Editing a nanobody against a Gp49-like protein

The target was a phage-derived Gp49-like protein from Bacteroidota, and the sequence used may be a single domain of it. The site was a largely helical surface, bordered by strand residues and the N-terminus, that mixed hydrophobic and polar side chains. The binder was a 124-residue nanobody (VHH), numbered sequentially and not by an antibody scheme. All structures and binding outcomes here were computed, not measured.

Target sequence: MKREIIAYKGYFKEFFENLDAGTQDKILYVLMLLQTQDRIPLKFMRLIEEGLYELRIEYQSNIYRIFFCFDEGRIVILFNGFQKKTEKHQRKKLIKQRY

Starting nanobody: QVQLVESGGGLVQAGGSLTLSCVASGRLNSNFTMGWFRQAPGKEREFVAAIILSLGVTNYADSVKGRFTISRDDAKNTVYLQMNSLKPEETAVYYCAARNNILRLRRPSEADYWGQGTQVTVSS

Predicted starting complex, target first:
């Protein structure tokens, strides 16, 4: 294991538990890769701004966005964007959940 | 190198409540999934509930949804199963189990560690 993952408050849980089982399994698999791989494939991850990263997961023509930061070598999941057609809505949710 | 110890089993009347505890020791970290299975006499071990520790994500067997709640106490390396509105058919040995990753724990074959089990008896 290369990295510990934790979730900030209950935001990830609330988002995750509203998804179908296949989508849930895909997200967990990608998170497991973040935990175990020396290097995370760039297709899953990008820097949004200093200290803030986006994990992008494509499944069945949907895009799921999970925002996280690093804290003492740990991945801290801050909140999750749902597949929305508008980037503005997801940005508003990001700002609202910033800790 | 993880050890799981269950407690809280016992005799309870139908409709009653019981809380099971599972204390984990050894090289446990937040990247485990922990859960509960149960085995009635003459039956196979079946899934009850699980929690992905680091994410707080829970999953339940359909037969217990709304009546059972799995939770954790991060300070004590302990996972709880609150069982409400118990039925006689839920009489079984309840086992704590752990999977050494954040993938779901739904089948006995997915568990890397097992506790010794605790007897729950629900009388009618």
């Amino acid at each position: 294991m290369k990295r510990e993952i934790i979730a900030y408050k209950g935001y990830f849980k609330e988002f995750f538990e509203n998804l179908d089982a296949g989508t849930q399994d895909k997200i967990l698999y990608v998170l497991m890769l973040l935990q175990t791989q020396d290097r995370i494939p760039l297709k899953f991850m990008r820097l949004i701004e200093e200290g803030l990263y986006e994990l992008r997961i494509e499944y069945q023509s949907n895009i799921y966005r999970i925002f996280f930061c690093f804290d003492e070598g740990r991945i801290v999941i801050l909140f999750n964007g749902f597949q929305k057609k508008t980037e503005k809505h997801q940005r508003k949710k990001l700002i609202k959940q910033r800790y | 190198q993880v050890q799981l110890v269950e407690s809280g089993g016992g005799l309870v009347q139908a409709g009653g409540s019981l809380t099971l505890s599972c204390v984990a020791s050894g090289r446990l970290n937040s990247n485990f999934t922990m859960g509960w299975f149960r085995q009635a006499p003459g039956k196979e071990r079946e899934f009850v509930a699980a929690i992905i520790l680091s994410l707080g994500v829970t999953n339940y067997a359909d037969s217990v949804k709304g009546r059972f709640t799995i939770s954790r106490d991060d300070a004590k390396n302990t996972v709880y199963l609150q069982m409400n509105s118990l039925k006689p058919e839920e009489t079984a040995v309840y086992y704590c189990a752990a999977r050494n990753n954040i993938l779901r724990l739904r089948r006995p074959s997915e568990a890397d560690y097992w506790g010794q089990g605790t007897q729950v008896t629900v009388s009618s």

In the starting model, the binder's CDR1 lay by the target's N-terminus and Q35. CDR2 ran along the target's I5, I6 and A7 strand and reached F12, F16 and L28, while CDR3 covered the helix from Q24 to Q35. Below, edited residues are always the binder's, and the residues they touch are the target's.

Trial 1 made L55I+G56F in CDR2. L55 had rested against F12, and G56 had only grazed K13 and E17. Predicted affinity was essentially unchanged, so the start remained the best design so far. I55 kept F12 and added A7, and F56 made a backbone hydrogen bond to K13. A hydrogen bond to the target's I5 backbone passed from the binder's S54 to its S30. Isoleucine probably preserved the hydrophobic role of leucine, while the new ring found nothing to pack against.

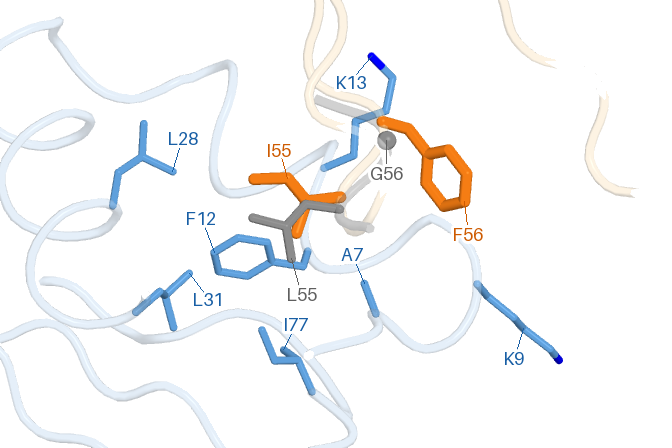
L55I+G56F near the target's A7, F12 and K13, with old side chains gray, new ones orange and target residues blue. Dashes in these pictures mark polar contacts in a single prediction; some don't hold up in repeat predictions, and the text doesn't count them.

Trial 2 tested I52V+L55H in CDR2, where I52 had touched L28 and L55 had touched F12. The variant underperformed badly in silico and was dropped. It could not be placed reliably on the target, so its contacts were unknown. A polar histidine may have been unsuited to the hydrophobic surface around F12, although this trial could not separate the edits.

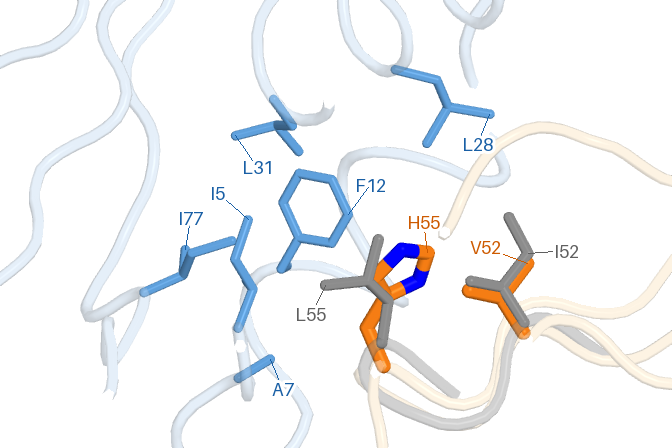
I52V+L55H with the target's F12, L28 and L31.

Trial 3 was N31Y in CDR1. The asparagine had contacted M1, E4 and Q35, with hydrogen bonds to Q35 and the I5 backbone. Predicted binding held level, and the edit was not kept. Y31 lay against M1 and Q35 without those hydrogen bonds, and the binder's R104 picked up L28. The bonds were apparently dispensable, or the new packing made up for them.

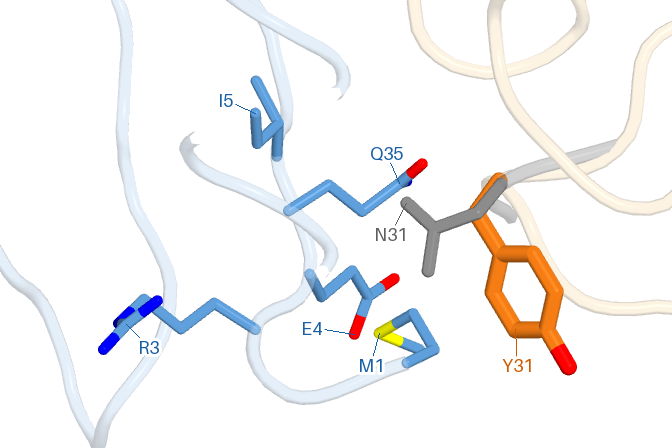
N31Y beside the target's M1, E4, I5 and Q35.

Trial 4 combined L55M in CDR2 with R104K in CDR3. L55 had sat on F12, while R104 had packed against and hydrogen-bonded to Q24 and formed a salt bridge with D25. There was no clear predicted gain or loss, and neither edit was retained. M55 reached F12 and L31, and K104 reproduced the arginine's contacts and added L28. Elsewhere, the binder's N31 bonded to the R3 backbone, its N101 met M32, and its S54 lost the bond to I5. Both swaps conserved side-chain character, which likely explained the tie.

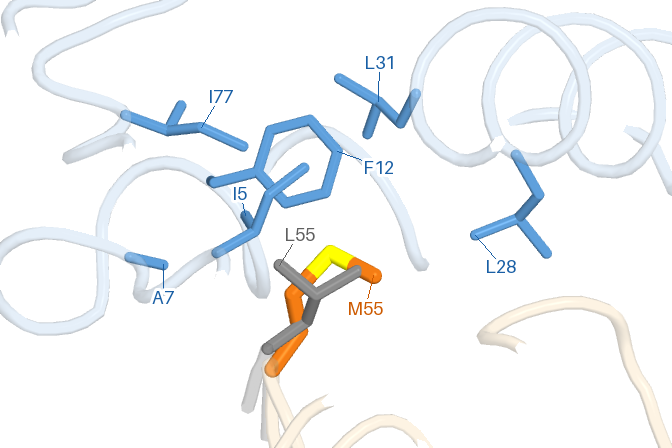
L55M among the target's F12, L28 and L31.

Trial 5 introduced S54Q+L55G in CDR2. S54 had touched I6 and hydrogen-bonded to the backbones of I5 and A7, and L55 had covered F12. Predicted affinity fell sharply, and the pair was discarded. No dependable binding geometry emerged. Glycine removed the side chain that had met F12, and glutamine may have been too long to fit beside the strand. Either could have been responsible.

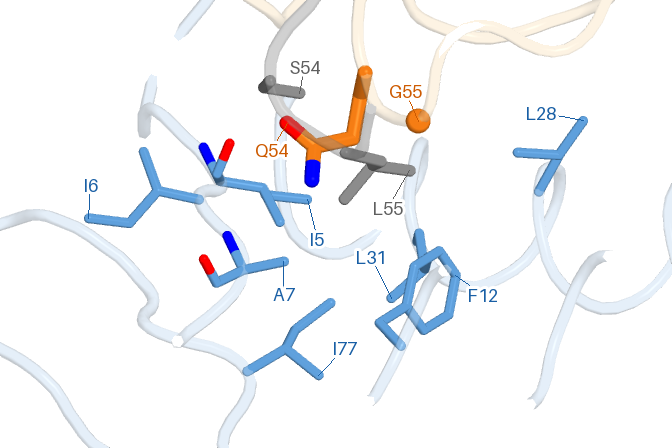
S54Q+L55G with the target's I5, I6, A7 and F12.

Trial 6 paired V57L in CDR2 with L103M in CDR3. V57 had contacted F16, and L103 had lain across L28 and M32. The variant performed about as well as the start in silico and was set aside. L57 added K13, while M103 kept L28 and exchanged M32 for Y29. The binder's L55 gained I6, and its N31 lost the bond to I5. Both positions seemed to tolerate a different hydrophobic shape.

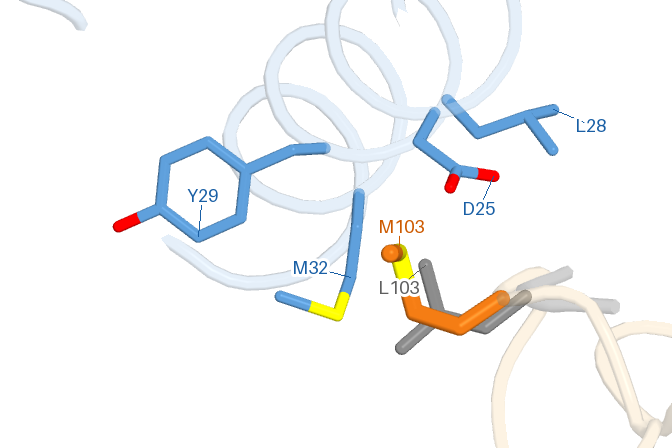
L103M against the target's L28, Y29 and M32.

Trial 7 made I102L in CDR3, where the isoleucine had nestled against L31, M32 and Q35. Predicted affinity stayed about the same, so I102 remained. Leucine held L31 and Q35 and touched I5 in place of M32. An aliphatic side chain of the same size probably covered this patch equally well.

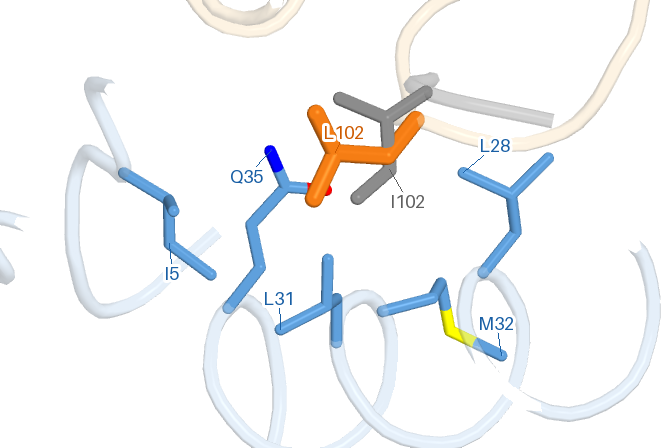
I102L near the target's I5, L31, M32 and Q35.

Trial 8 was S54T, at the CDR2 serine that had touched I6 and bonded to the I5 and A7 backbones. The edit was predicted to be neutral and was not adopted. T54 kept the hydrogen bond to I5 and packed against that residue, but lost I6 and A7. The extra methyl group appeared to fit, trading some contacts for another.

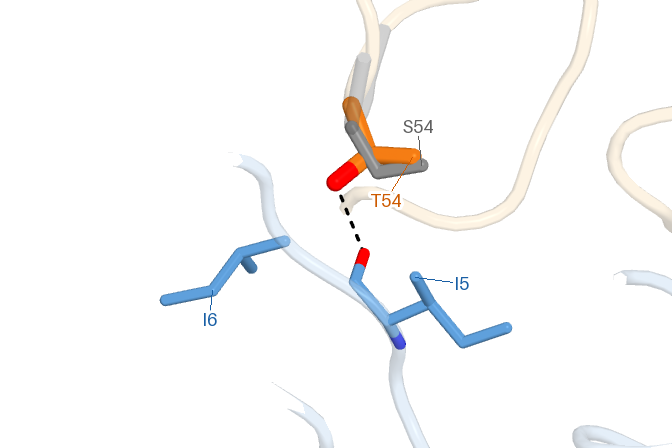
S54T alongside the target's I5 and I6.

Trial 9 tested I102W+R104P in CDR3. I102 had contacted L31, M32 and Q35, and R104 had engaged Q24 and D25. The pair was predicted to diminish binding and was rejected. W102 kept the old contacts and added I5, while P104 touched only L28. The binder's L103 came off L28, and its N31 lost the bond to I5. The bulky indole or the rigid proline may have displaced the loop, costing more than the added contacts returned.

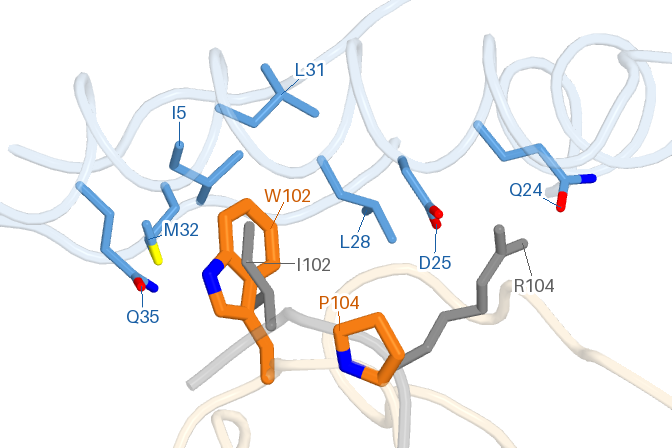
I102W+R104P with the target's Q24, D25, L28, L31 and M32.

Trial 10 combined G56I in CDR2 with R104Y in CDR3. G56 had been at the fringe of K13 and E17, and R104 had bonded to Q24 and paired with D25. The predicted result was a tie, leaving the start in place. I56 made a backbone hydrogen bond to K13. Y104 gave up the salt bridge but still bonded to Q24 and spread over F16, Q24 and L28, while the binder's N31 lost its bond to I5. The salt bridge from position 104 therefore seemed not to be essential.

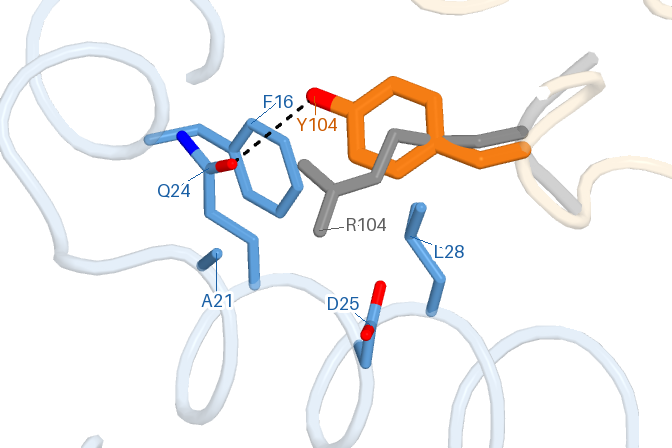
R104Y near the target's F16, Q24, D25 and L28.

Trial 11 made G56D+R104F, again replacing the glycine near K13 and E17 and the arginine on Q24 and D25. This variant outperformed the start in silico and became the best design so far, carrying both edits forward. D56 packed against K13 and made a backbone hydrogen bond to it. F104 lay on F16 and L28, without the arginine's polar contacts. An acidic side chain could have complemented the positive K13, though no salt bridge was modelled, and the phenyl ring could have covered hydrophobic surface. Neither edit could be credited alone.

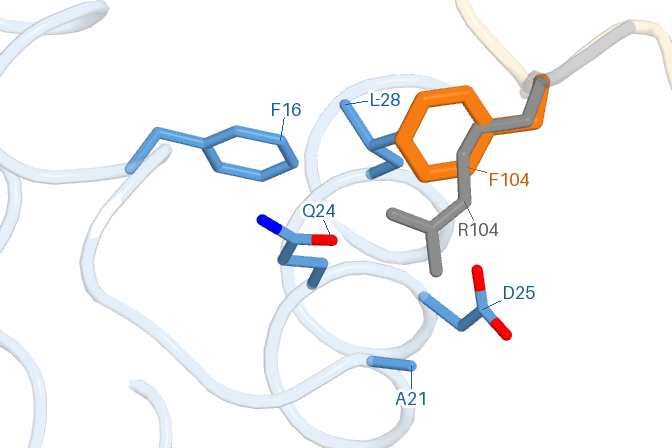
R104F by the target's F16, Q24, D25 and L28.

Trial 12 applied L55V+D56F to CDR2 of that design. L55 had touched F12, and D56 had packed against and bonded to K13. The variant was expected to be a weaker binder and was dropped. V55 contacted A7 and F12. F56 kept the backbone bond but not the packing on K13, and the binder's S54 lost I6. Since F56 had shown no advantage over glycine in trial 1, losing the aspartate was a plausible cause, as was shortening the side chain at 55.

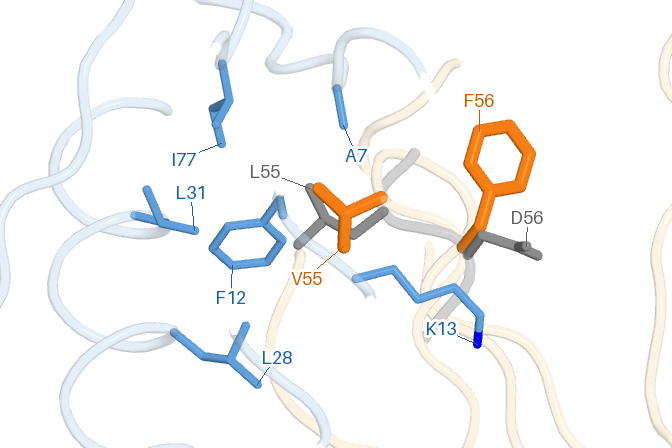
L55V+D56F near the target's A7, F12 and K13.

Trial 13 was L103K+F104Y in CDR3. L103 had rested on L28 and M32, and F104 on F16 and L28. The outcome was a predicted loss, and neither edit was kept. K103 touched only M32. Y104 bonded to Q24 and packed against Q24 and L28 but left F16, and the binder's S54 lost I6. A charged lysine was probably a poor match for this hydrophobic helix face, though the tyrosine may have contributed.

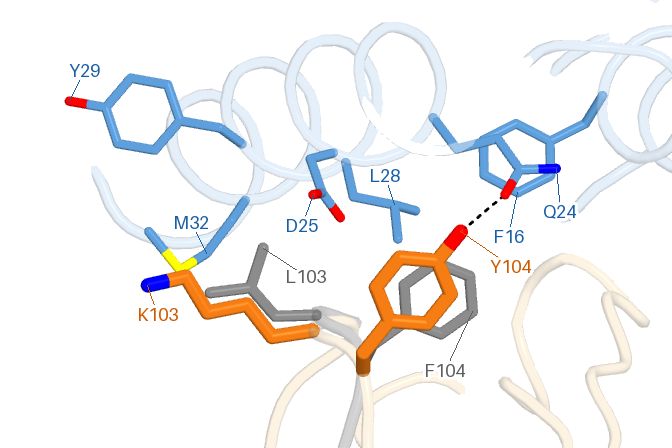
L103K+F104Y with the target's F16, Q24, L28 and M32.

Trial 14 made N29H in CDR1, where the asparagine had only brushed M1. Predicted binding did not change appreciably, and N29 stayed. Histidine was just as remote from M1, suggesting that this position lay too far out to matter much.

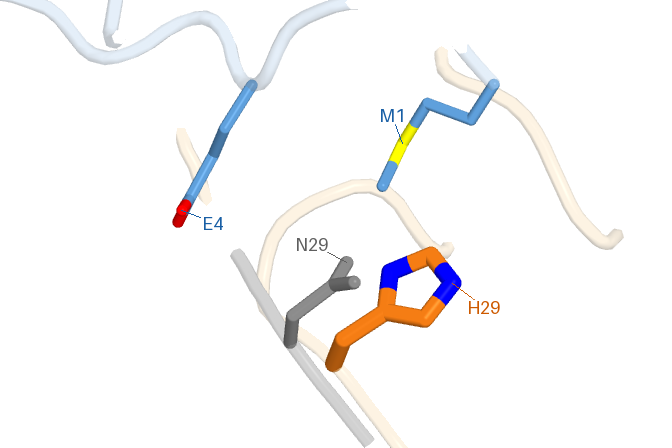
N29H near the target's M1 and E4.

Trial 15 tested I52V+S54A in CDR2. I52 had contacted L28, and S54 had touched I6 and bonded to the I5 backbone. Predicted affinity rose, and the best design so far took on both edits. V52 scarcely reached L28, A54 packed against I5 without the hydrogen bond, and the binder's L103 gained Y29. Smaller side chains may have let the loops settle more comfortably, although the edits were not separated. Because V52 was tolerated here, L55H became the likelier cause of the loss in trial 2.

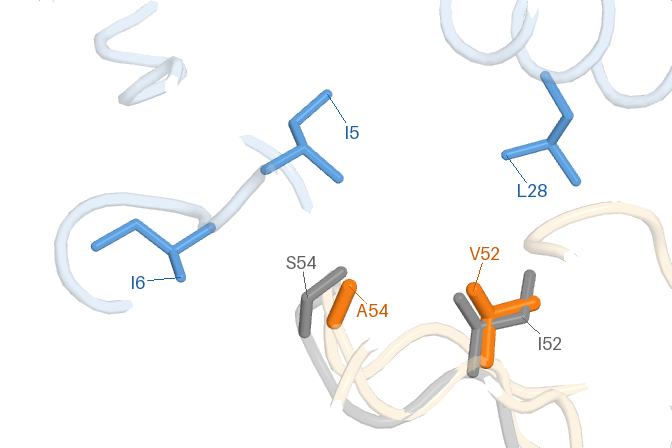
I52V+S54A beside the target's I5, I6 and L28.

Trial 16 paired V57Q in CDR2 with R106M in CDR3. By then V57 lay against F12, K13 and F16, and R106 formed a salt bridge with D25. The variant was expected to be a far weaker binder and was discarded. Its position on the target was too uncertain to assign contacts. It put a polar amide beside aromatic rings and removed a positive partner for D25, and either change could have undermined the interface.

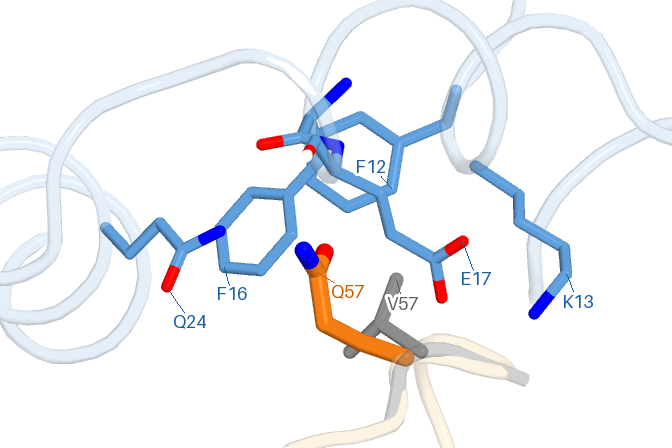
V57Q, with the variant laid onto the earlier design's pose, near the target's F12, K13 and F16.

Trial 17 was F104G in CDR3, where the ring now contacted F16, Q24 and L28. The edit was predicted to boost binding and was carried forward. G104 only grazed L28, and the binder's N101 lost its contact with M32, so the contacts did not explain the gain. Glycine may have relieved crowding or freed the loop backbone, which would also fit the loss seen with the proline-containing variant. The ring was evidently unnecessary in this design, hinting that G56D had mattered in trial 11.

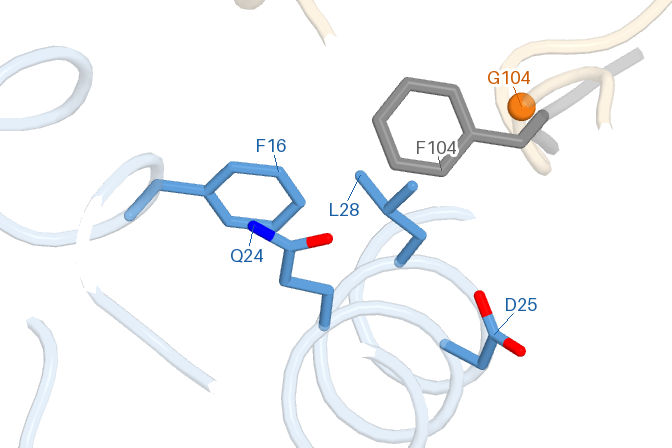
F104G with the target's F16, Q24, D25 and L28.

The best design overall was that of trial 17, which differed from the start by I52V+S54A+G56D+R104G. It far outperformed the start in silico, and its interface was modelled with confidence.

Final nanobody: QVQLVESGGGLVQAGGSLTLSCVASGRLNSNFTMGWFRQAPGKEREFVAAIVLALDVTNYADSVKGRFTISRDDAKNTVYLQMNSLKPEETAVYYCAARNNILGLRRPSEADYWGQGTQVTVSS

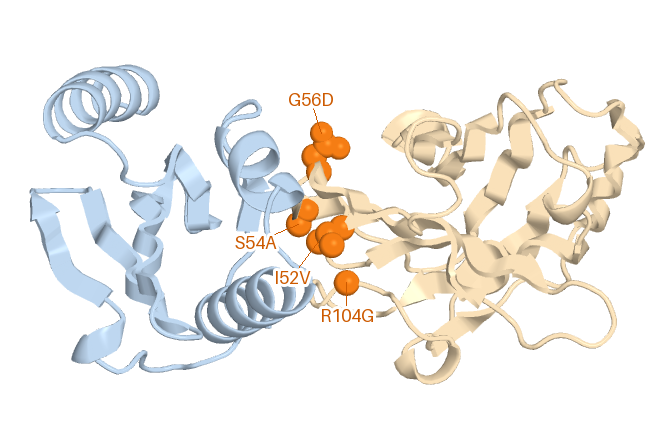
The final complex, with the target pale blue, the binder pale orange and side chains that differ from the start as orange spheres.

The predictions favored aliphatic side chains on the target's hydrophobic surface. In the final model, the binder's L55 covered I5 and F12, V57 covered F12, K13 and F16, I102 met L31, M32 and Q35, and L103 met L28, Y29 and M32. Similar hydrophobic residues were generally tolerated at these positions. Polar contacts surrounded this core: the binder's D56 bonded to K13 through the backbone, T58 to E17, N59 to Q24 and N31 to Q35, while R106 bonded to Q24 and paired with D25. Of these, N31 appeared replaceable, and T58 and N59 were never varied.

The predictions also favored small residues at binder positions 52 and 54, aspartate at 56 and glycine at 104, though only the glycine was tested alone. Paired edits counselled against polar or charged residues at 55, 57 and 103, a shortened side chain at 55, a long one at 54, tryptophan at 102 with proline at 104, and removal of the positive charge at 106. Overall, they favored a well-matched hydrophobic core and uncrowded loops over added bulk.